Side-chain changes in a minibinder against a Lar family restriction alleviation protein

The binder covers a patch of short strands and neighbouring loops, where aromatic side chains lie among asparagines and glutamates. This surface belongs to a Lar family restriction alleviation protein from Bacteroidota, and the 72-residue minibinder meets it with its second and third helices. The structures are computed, and every effect on binding reflects a calculated assessment of the interface rather than an experiment.

Target sequence: MNFCPVCGYPLGDYNPWGDDGNTPTYNICPCCGVEWGNEDYTPESRMEYRNKWIAGGAKWFDPQKKPANWNLEEQLKNIAYETDR

Starting binder: SEALRILRREFSKREAERIVQALRFIAERVRGNREIAVRDGKQVLRNGLRRSKKKFSEEEIERLLEEVERYL

In silico complex, binder last:
Amino acid sequence: MNFCPVCGYPLGDYNPWGDDGNTPTYNICPCCGVEWGNEDYTPESRMEYRNKWIAGGAKWFDPQKKPANWNLEEQLKNIAYETDR
Amino acid sequence: SEALRILRREFSKREAERIVQALRFIAERVRGNREIAVRDGKQVLRNGLRRSKKKFSEEEIERLLEEVERYL
């Protein structure tokens, strides 16, 4: 199970940074709108984009993909335990 | 920069800066692999066009990428 490294959106078997973790796809997360390979290029830029996105109200880039019972804090748990990236 | 000025013809300042940043990361990451740099650079431009609600042909995207790449 893969997740968007910025917002924790579930991606199933899709790896936004490729199977080797070093071949970014430049696709856009439907939740936070990050362009994988751009704003998430470093741990610092990833955190900065995440913080800006949350402060702006955590709006969905593609609202049609937002689940009815979506919860930001639950989704963020998918990335909260990572400390060494 | 000149890359930013070129992109500003089609994109807002904010969007052009976002595109230039991605293109510079691509150039750094795939140094020496022109095929991958062109593939990924085109995708970045498609993303910017999508966010700006514009459509270019693939030939227009390739020409814009070639023009911008000179100044990265």
């Amino acid at each position: 199970m893969n997740f968007c490294p910025v917002c924790g959106y579930p991606l199933g078997d899709y790896n936004p940074w490729g199977d080797d973790g070093n071949t970014p796809t430049y696709n856009i997360c439907p939740c936070c709108g990050v362009e994988w390979g751009n704003e998430d290029y470093t741990p610092e830029s990833r955190m900065e984009y995440r913080n800006k996105w949350i402060a702006g109200g955590a709006k969905w880039f593609d609202p049609q993909k937002k689940p009815a019972n979506w919860n930001l804090e639950e989704q963020l748990k998918n990335i909260a335990y990572e400390t060494d990236r | 920069s000149e890359a930013l000025r070129i992109l500003r013809r089609e994109f807002s300042k904010r969007e052009a800066e976002r595109i230039v940043q991605a293109l510079r990361f691509i150039a750094e990451r795939v140094r020496g692999n022109r095929e991958i740099a062109v593939r990924d650079g085109k995708q970045v431009l498609r993303n910017g066009l999508r966010r700006s609600k514009k459509k270019f042909s693939e030939e227009e995207i390739e020409r814009l990428l070639e023009e911008v790449e000179r100044y990265l």

Each step makes a change in the incumbent, the best design so far, and is compared with it. All changes are in the binder, and residues of the target are labelled as such.

Step 1 is V44D, in helix 3, where the valine rests against target Y26. The change is predicted to be highly deleterious, and the variant has no reliable placement on the target. A likely reason is that aspartate must shed water to sit against the aromatic ring, which offers its charge little compensation. V44 stays.

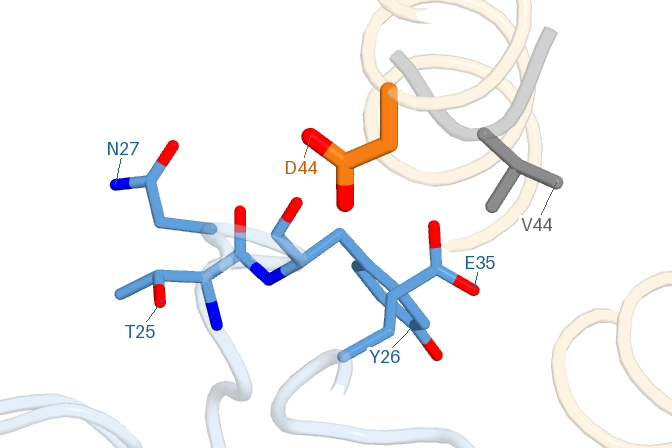
V44D laid onto the incumbent's pose near target Y26 and N27, with the old side chain gray, the new one orange and target residues blue. Throughout, dashed lines are the polar contacts of just the one model drawn; the description keeps to bonds found in a majority of the models.

Step 2, A22L, enlarges a helix 2 alanine that lies against target N38. The variant scores far below the incumbent. No convincing complex emerges, which suggests that the helix passes too close to the target here to accommodate leucine.

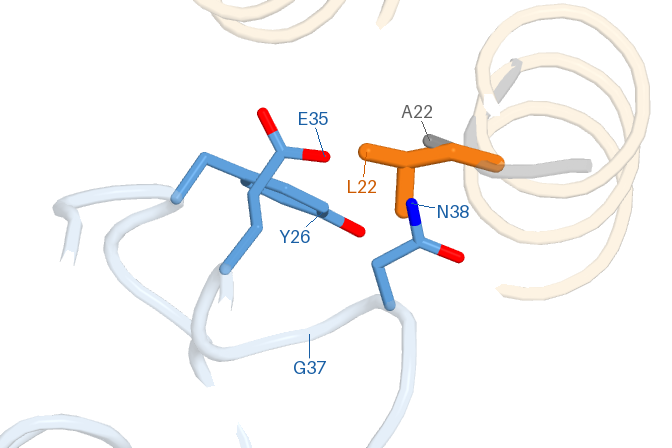
A22L overlaid on the incumbent's pose, with target Y26, G37 and N38.

Step 3 makes F25L, a turn further along helix 2, where the phenylalanine contacts target N38 and Y41. This design ranks far higher and becomes the incumbent. Leucine touches the same residues, so the list of partners does not explain the gain. Its smaller, branched side chain may fit between them more comfortably than a rigid ring while keeping the contact nonpolar.

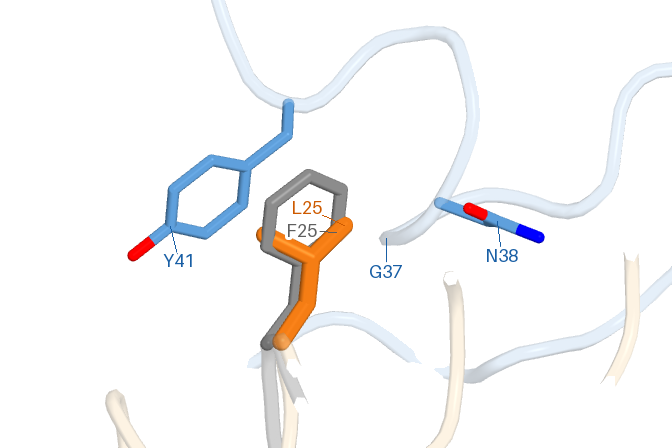
F25L beside target G37, N38 and Y41.

Step 4 is R29K, also in helix 2. The arginine lies against target P24 and Y26 and hydrogen-bonds to that tyrosine. The change is predicted to be beneficial and is carried forward, giving F25L+R29K. Lysine gives up target Y26, keeps P24, and now rests on target N22, hydrogen-bonding to both its backbone and its side chain. Since the charge is unchanged, the advantage probably comes from how the compact amino group fits this loop.

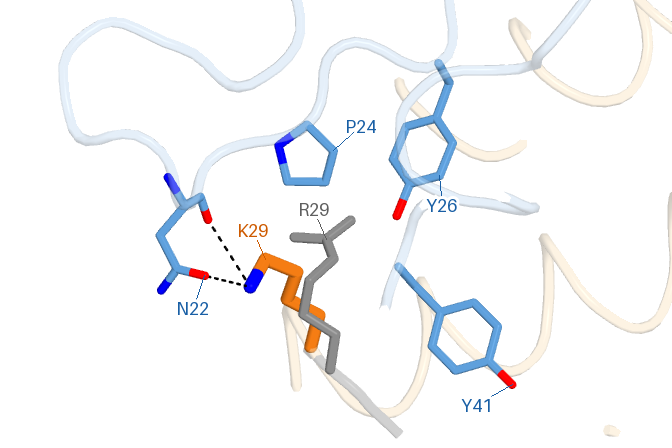
R29K among target N22, P24, Y26 and Y41.

In step 5, L25F puts phenylalanine back in place of the leucine touching target N38 and Y41, now with K29 present. The result scores far below the incumbent, so L25 remains. The ring contacts target N38 but not Y41. That loss is unlikely to be the whole explanation, because phenylalanine reached both in the starting design and still trailed leucine. Shape seems to matter with either residue at binder position 29.

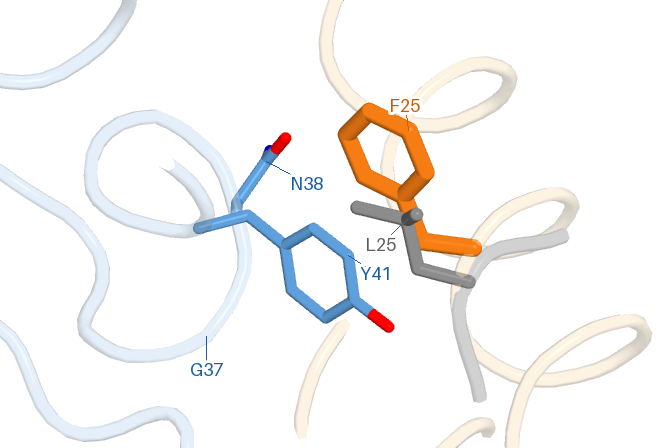
L25F with target G37, N38 and Y41.

Step 6 tests R18M in helix 2. The arginine forms a salt bridge with target E39 and a hydrogen bond to the backbone of target G33, while its own backbone bonds to target N38. Methionine is predicted to be very harmful, and the binder's position becomes uncertain. Although long and flexible, it has neither a charge nor a side-chain hydrogen-bond donor, the features that presumably anchor arginine here.

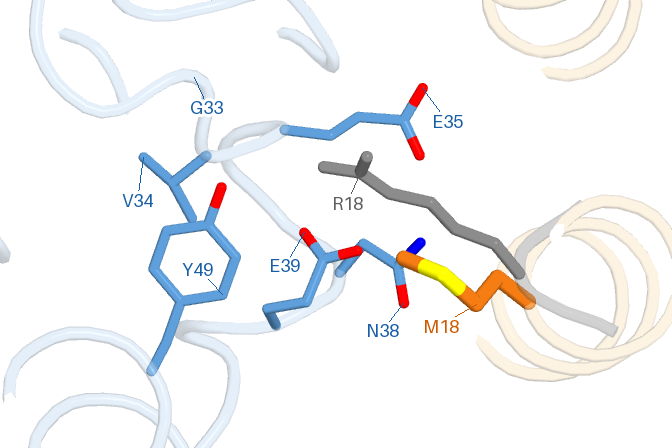
R18M placed on the incumbent's pose near target G33, E35, N38 and E39.

Step 7, R51Y, replaces a helix 3 arginine that pairs with target E35 and leans on target F61. The variant ranks far lower, with no dependable bound arrangement. Tyrosine could in principle meet the phenylalanine ring, but it cannot form a salt bridge, and that may be the decisive loss.

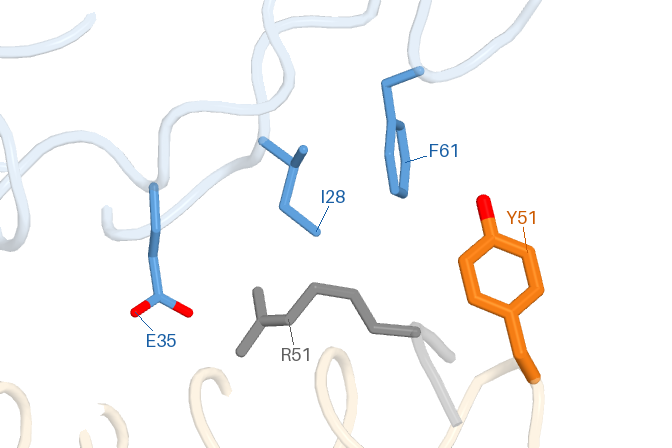
R51Y superimposed on the incumbent's pose, with target I28, E35 and F61.

Step 8 introduces Q43V in helix 3, where glutamine lies alongside target Y26. The predicted effect is strongly deleterious. The modelling does not settle on a complex, so the cause is open. Valine branches close to the backbone, and may both fall short of the tyrosine and suit the helix less well.

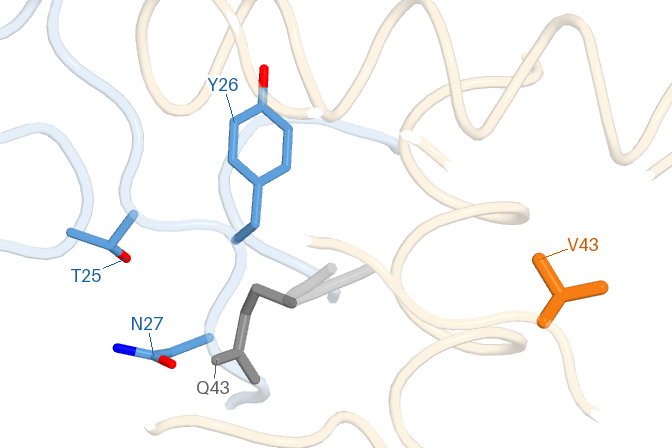
Q43V laid onto the incumbent's pose beside target T25, Y26 and N27.

Step 9 is R51M, again at the arginine that bridges to target E35 and touches target F61. It scores far below the incumbent and yields no trustworthy placement. Methionine resembles the nonpolar stem of arginine without its charged tip. Taken with the tyrosine result, this suggests that nonpolar contact alone is insufficient at this position.

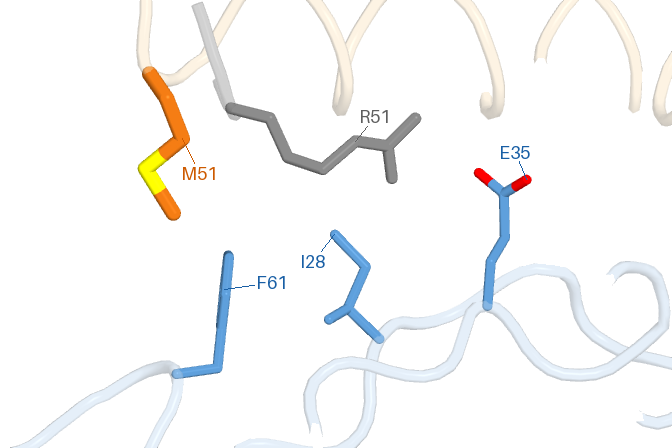
R51M overlaid on the incumbent's pose near target I28, E35 and F61.

Step 10 changes the adjacent helix 3 arginine, which also rests on target F61, with R50W. This design ranks far lower. Tryptophan keeps target F61 and adds target I28, so touching more of the target does not ensure a better prediction. The contacts leave the drop unexplained, though the bulky double ring might disturb the fit of its neighbours.

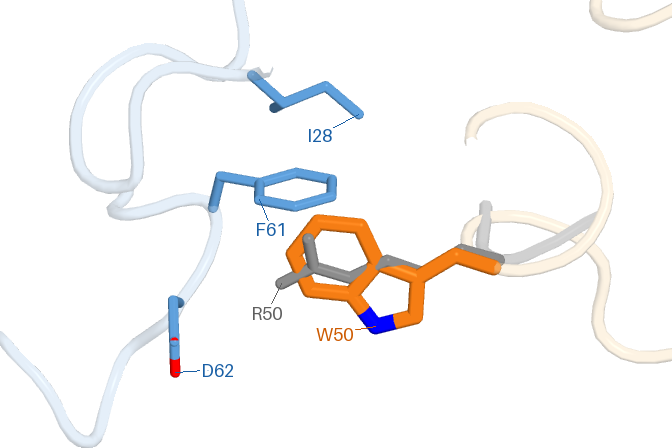
R50W with target I28, F61 and D62.

Step 11 makes K29P at the lysine that hydrogen-bonds to target N22 and lies against both it and target P24. Proline is predicted to be severely harmful, and no clear binding geometry is found. It cannot supply the lysine's hydrogen bonds, and because it also lacks a backbone amide hydrogen, it probably distorts helix 2.

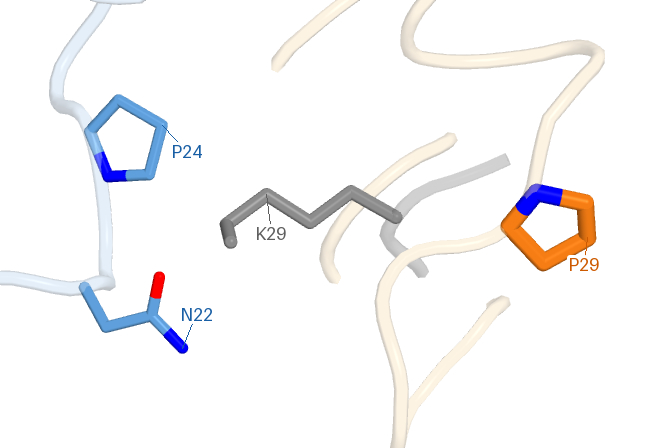
K29P placed on the incumbent's pose beside target N22 and P24.

Step 12, A22M, returns to the alanine next to target N38. The variant scores far below the incumbent and cannot be positioned with any certainty. Flexible, unbranched methionine fares much as leucine does, which points to size as the problem at this spot.

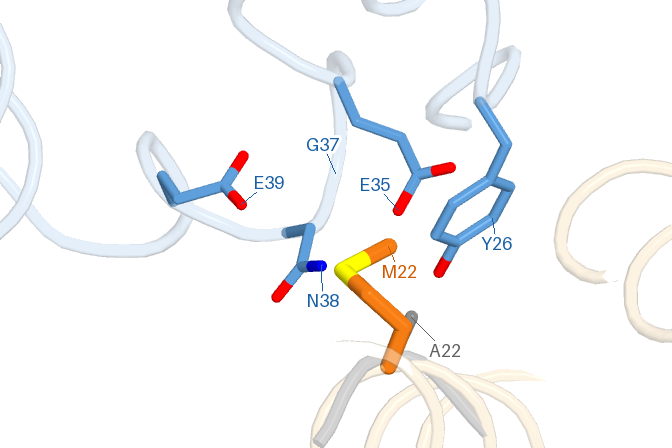
A22M superimposed on the incumbent's pose among target Y26, E35, N38 and E39.

In step 13, R50N shortens the side chain lying on target F61. The change is predicted to be highly deleterious, leaving the complex poorly defined. Asparagine may be too short to cover the ring, and it is generally less favourable in a helix than arginine.

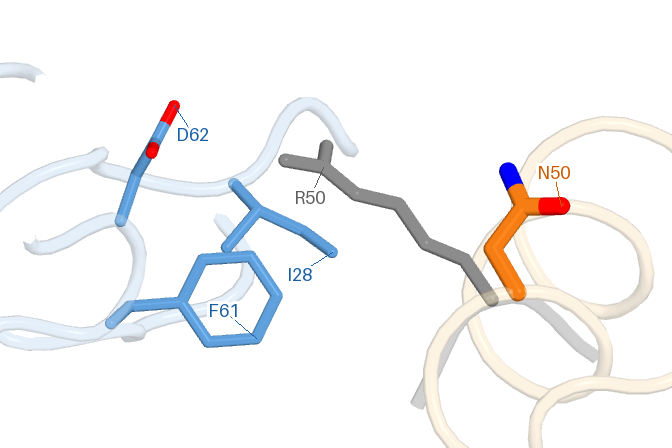
R50N laid onto the incumbent's pose, with target I28, F61 and D62.

Step 14 is F56M, in a binder loop where the phenylalanine makes no lasting contact with the target. The design scores above the incumbent and replaces it, giving F25L+R29K+F56M. Methionine has no consistent target partner either, so direct contacts do not account for the gain. An effect on the binder's own packing or loop shape is possible.

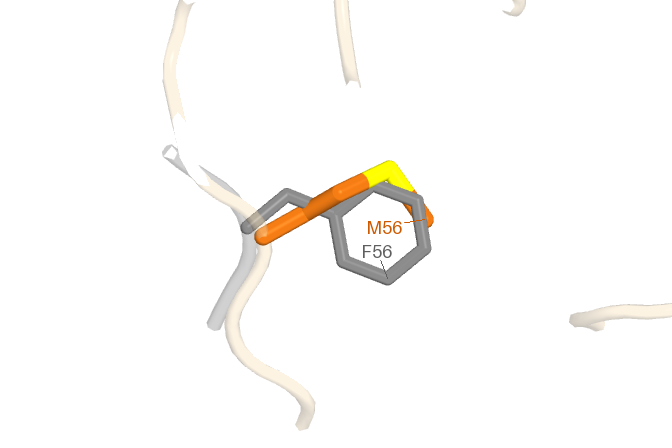
F56M in the binder, with no target residue near enough to be drawn.

Step 15 tests R51K, exchanging the arginine at target E35 and F61 for another positive residue. It ranks lower, though the drop is smaller than with tyrosine or methionine, and R51 stays. Lysine touches target I28 and F61, bonds to the backbone of target G33, and pairs with target E39 instead of E35. Binder R18 in turn loses its bond to target G33 and its salt bridge to E39, now only resting against that glutamate and pairing with target E35. Keeping the charge appears to preserve a defined complex, but the swapped partners seem to fit less well.

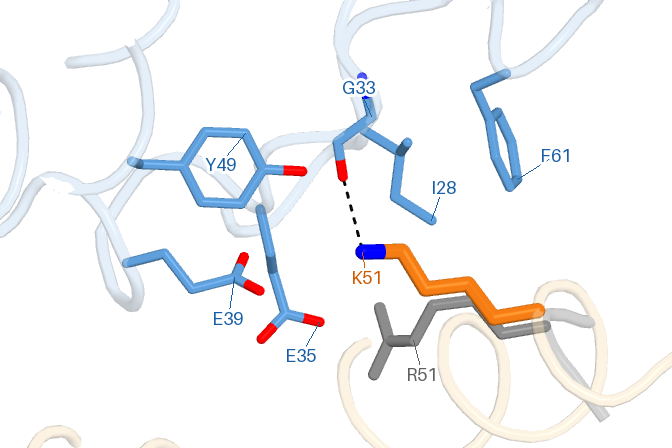
R51K among target I28, G33, E35, E39 and F61.

Step 16, R50Y, puts tyrosine where arginine leans on target F61. The change is predicted to be neutral, and the incumbent keeps R50. Tyrosine makes the same contact, so a positive charge appears dispensable here. Both residues offer a flat group at some distance from the backbone, whereas asparagine may lack the reach and tryptophan may be too broad.

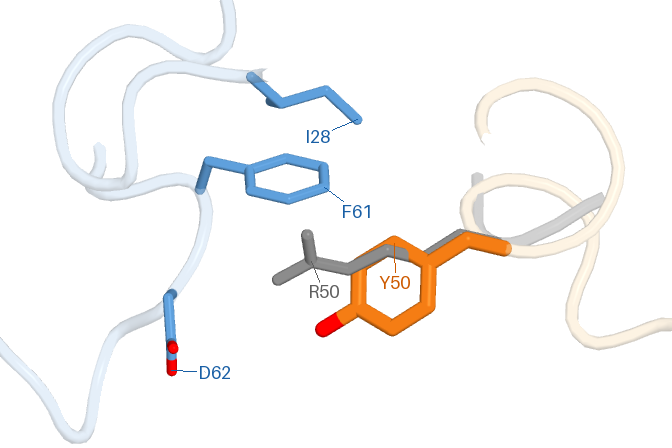
R50Y beside target I28, F61 and D62.

The best design overall is F25L+R29K+F56M. It ranks far higher than the starting binder, and its interface is predicted with confidence.

Final binder: SEALRILRREFSKREAERIVQALRLIAEKVRGNREIAVRDGKQVLRNGLRRSKKKMSEEEIERLLEEVERYL

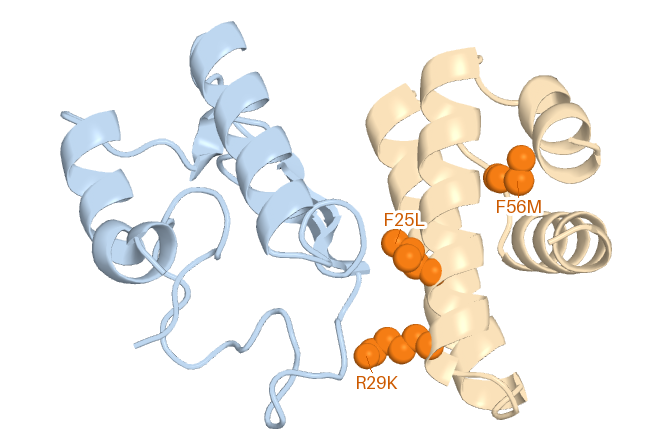
The whole final complex, with the target pale blue, the binder pale orange and the side chains of F25L+R29K+F56M as orange spheres.

Against this target, the predictions favor a binder with arginines at positions 18 and 51 facing the acidic part of the site. R18 engages target E39 and the G33 backbone, and R51 engages target E35 and F61. Along helix 2 they favor a small alanine at 22 against target N38, leucine over phenylalanine at 25 against target N38 and Y41, and lysine over arginine at 29 for the target loop bearing N22 and P24.

On helix 3, the preferred designs keep Q43 and nonpolar V44 against target Y26, with arginine or tyrosine at 50 on target F61. Binder I26 and D40 also contact target Y26, Q21 hydrogen-bonds to target N38, and N47 bonds to target E35 and the Y26 backbone, but alternatives at these positions are untested. Away from the interface, methionine ranks higher than phenylalanine at binder position 56.

The predictions argue against removing the binder's charge at 18 or 51 and, less strongly, against lysine at 51. They also disfavor large side chains at 22, proline at 29, valine at 43, aspartate at 44, and tryptophan or asparagine at 50.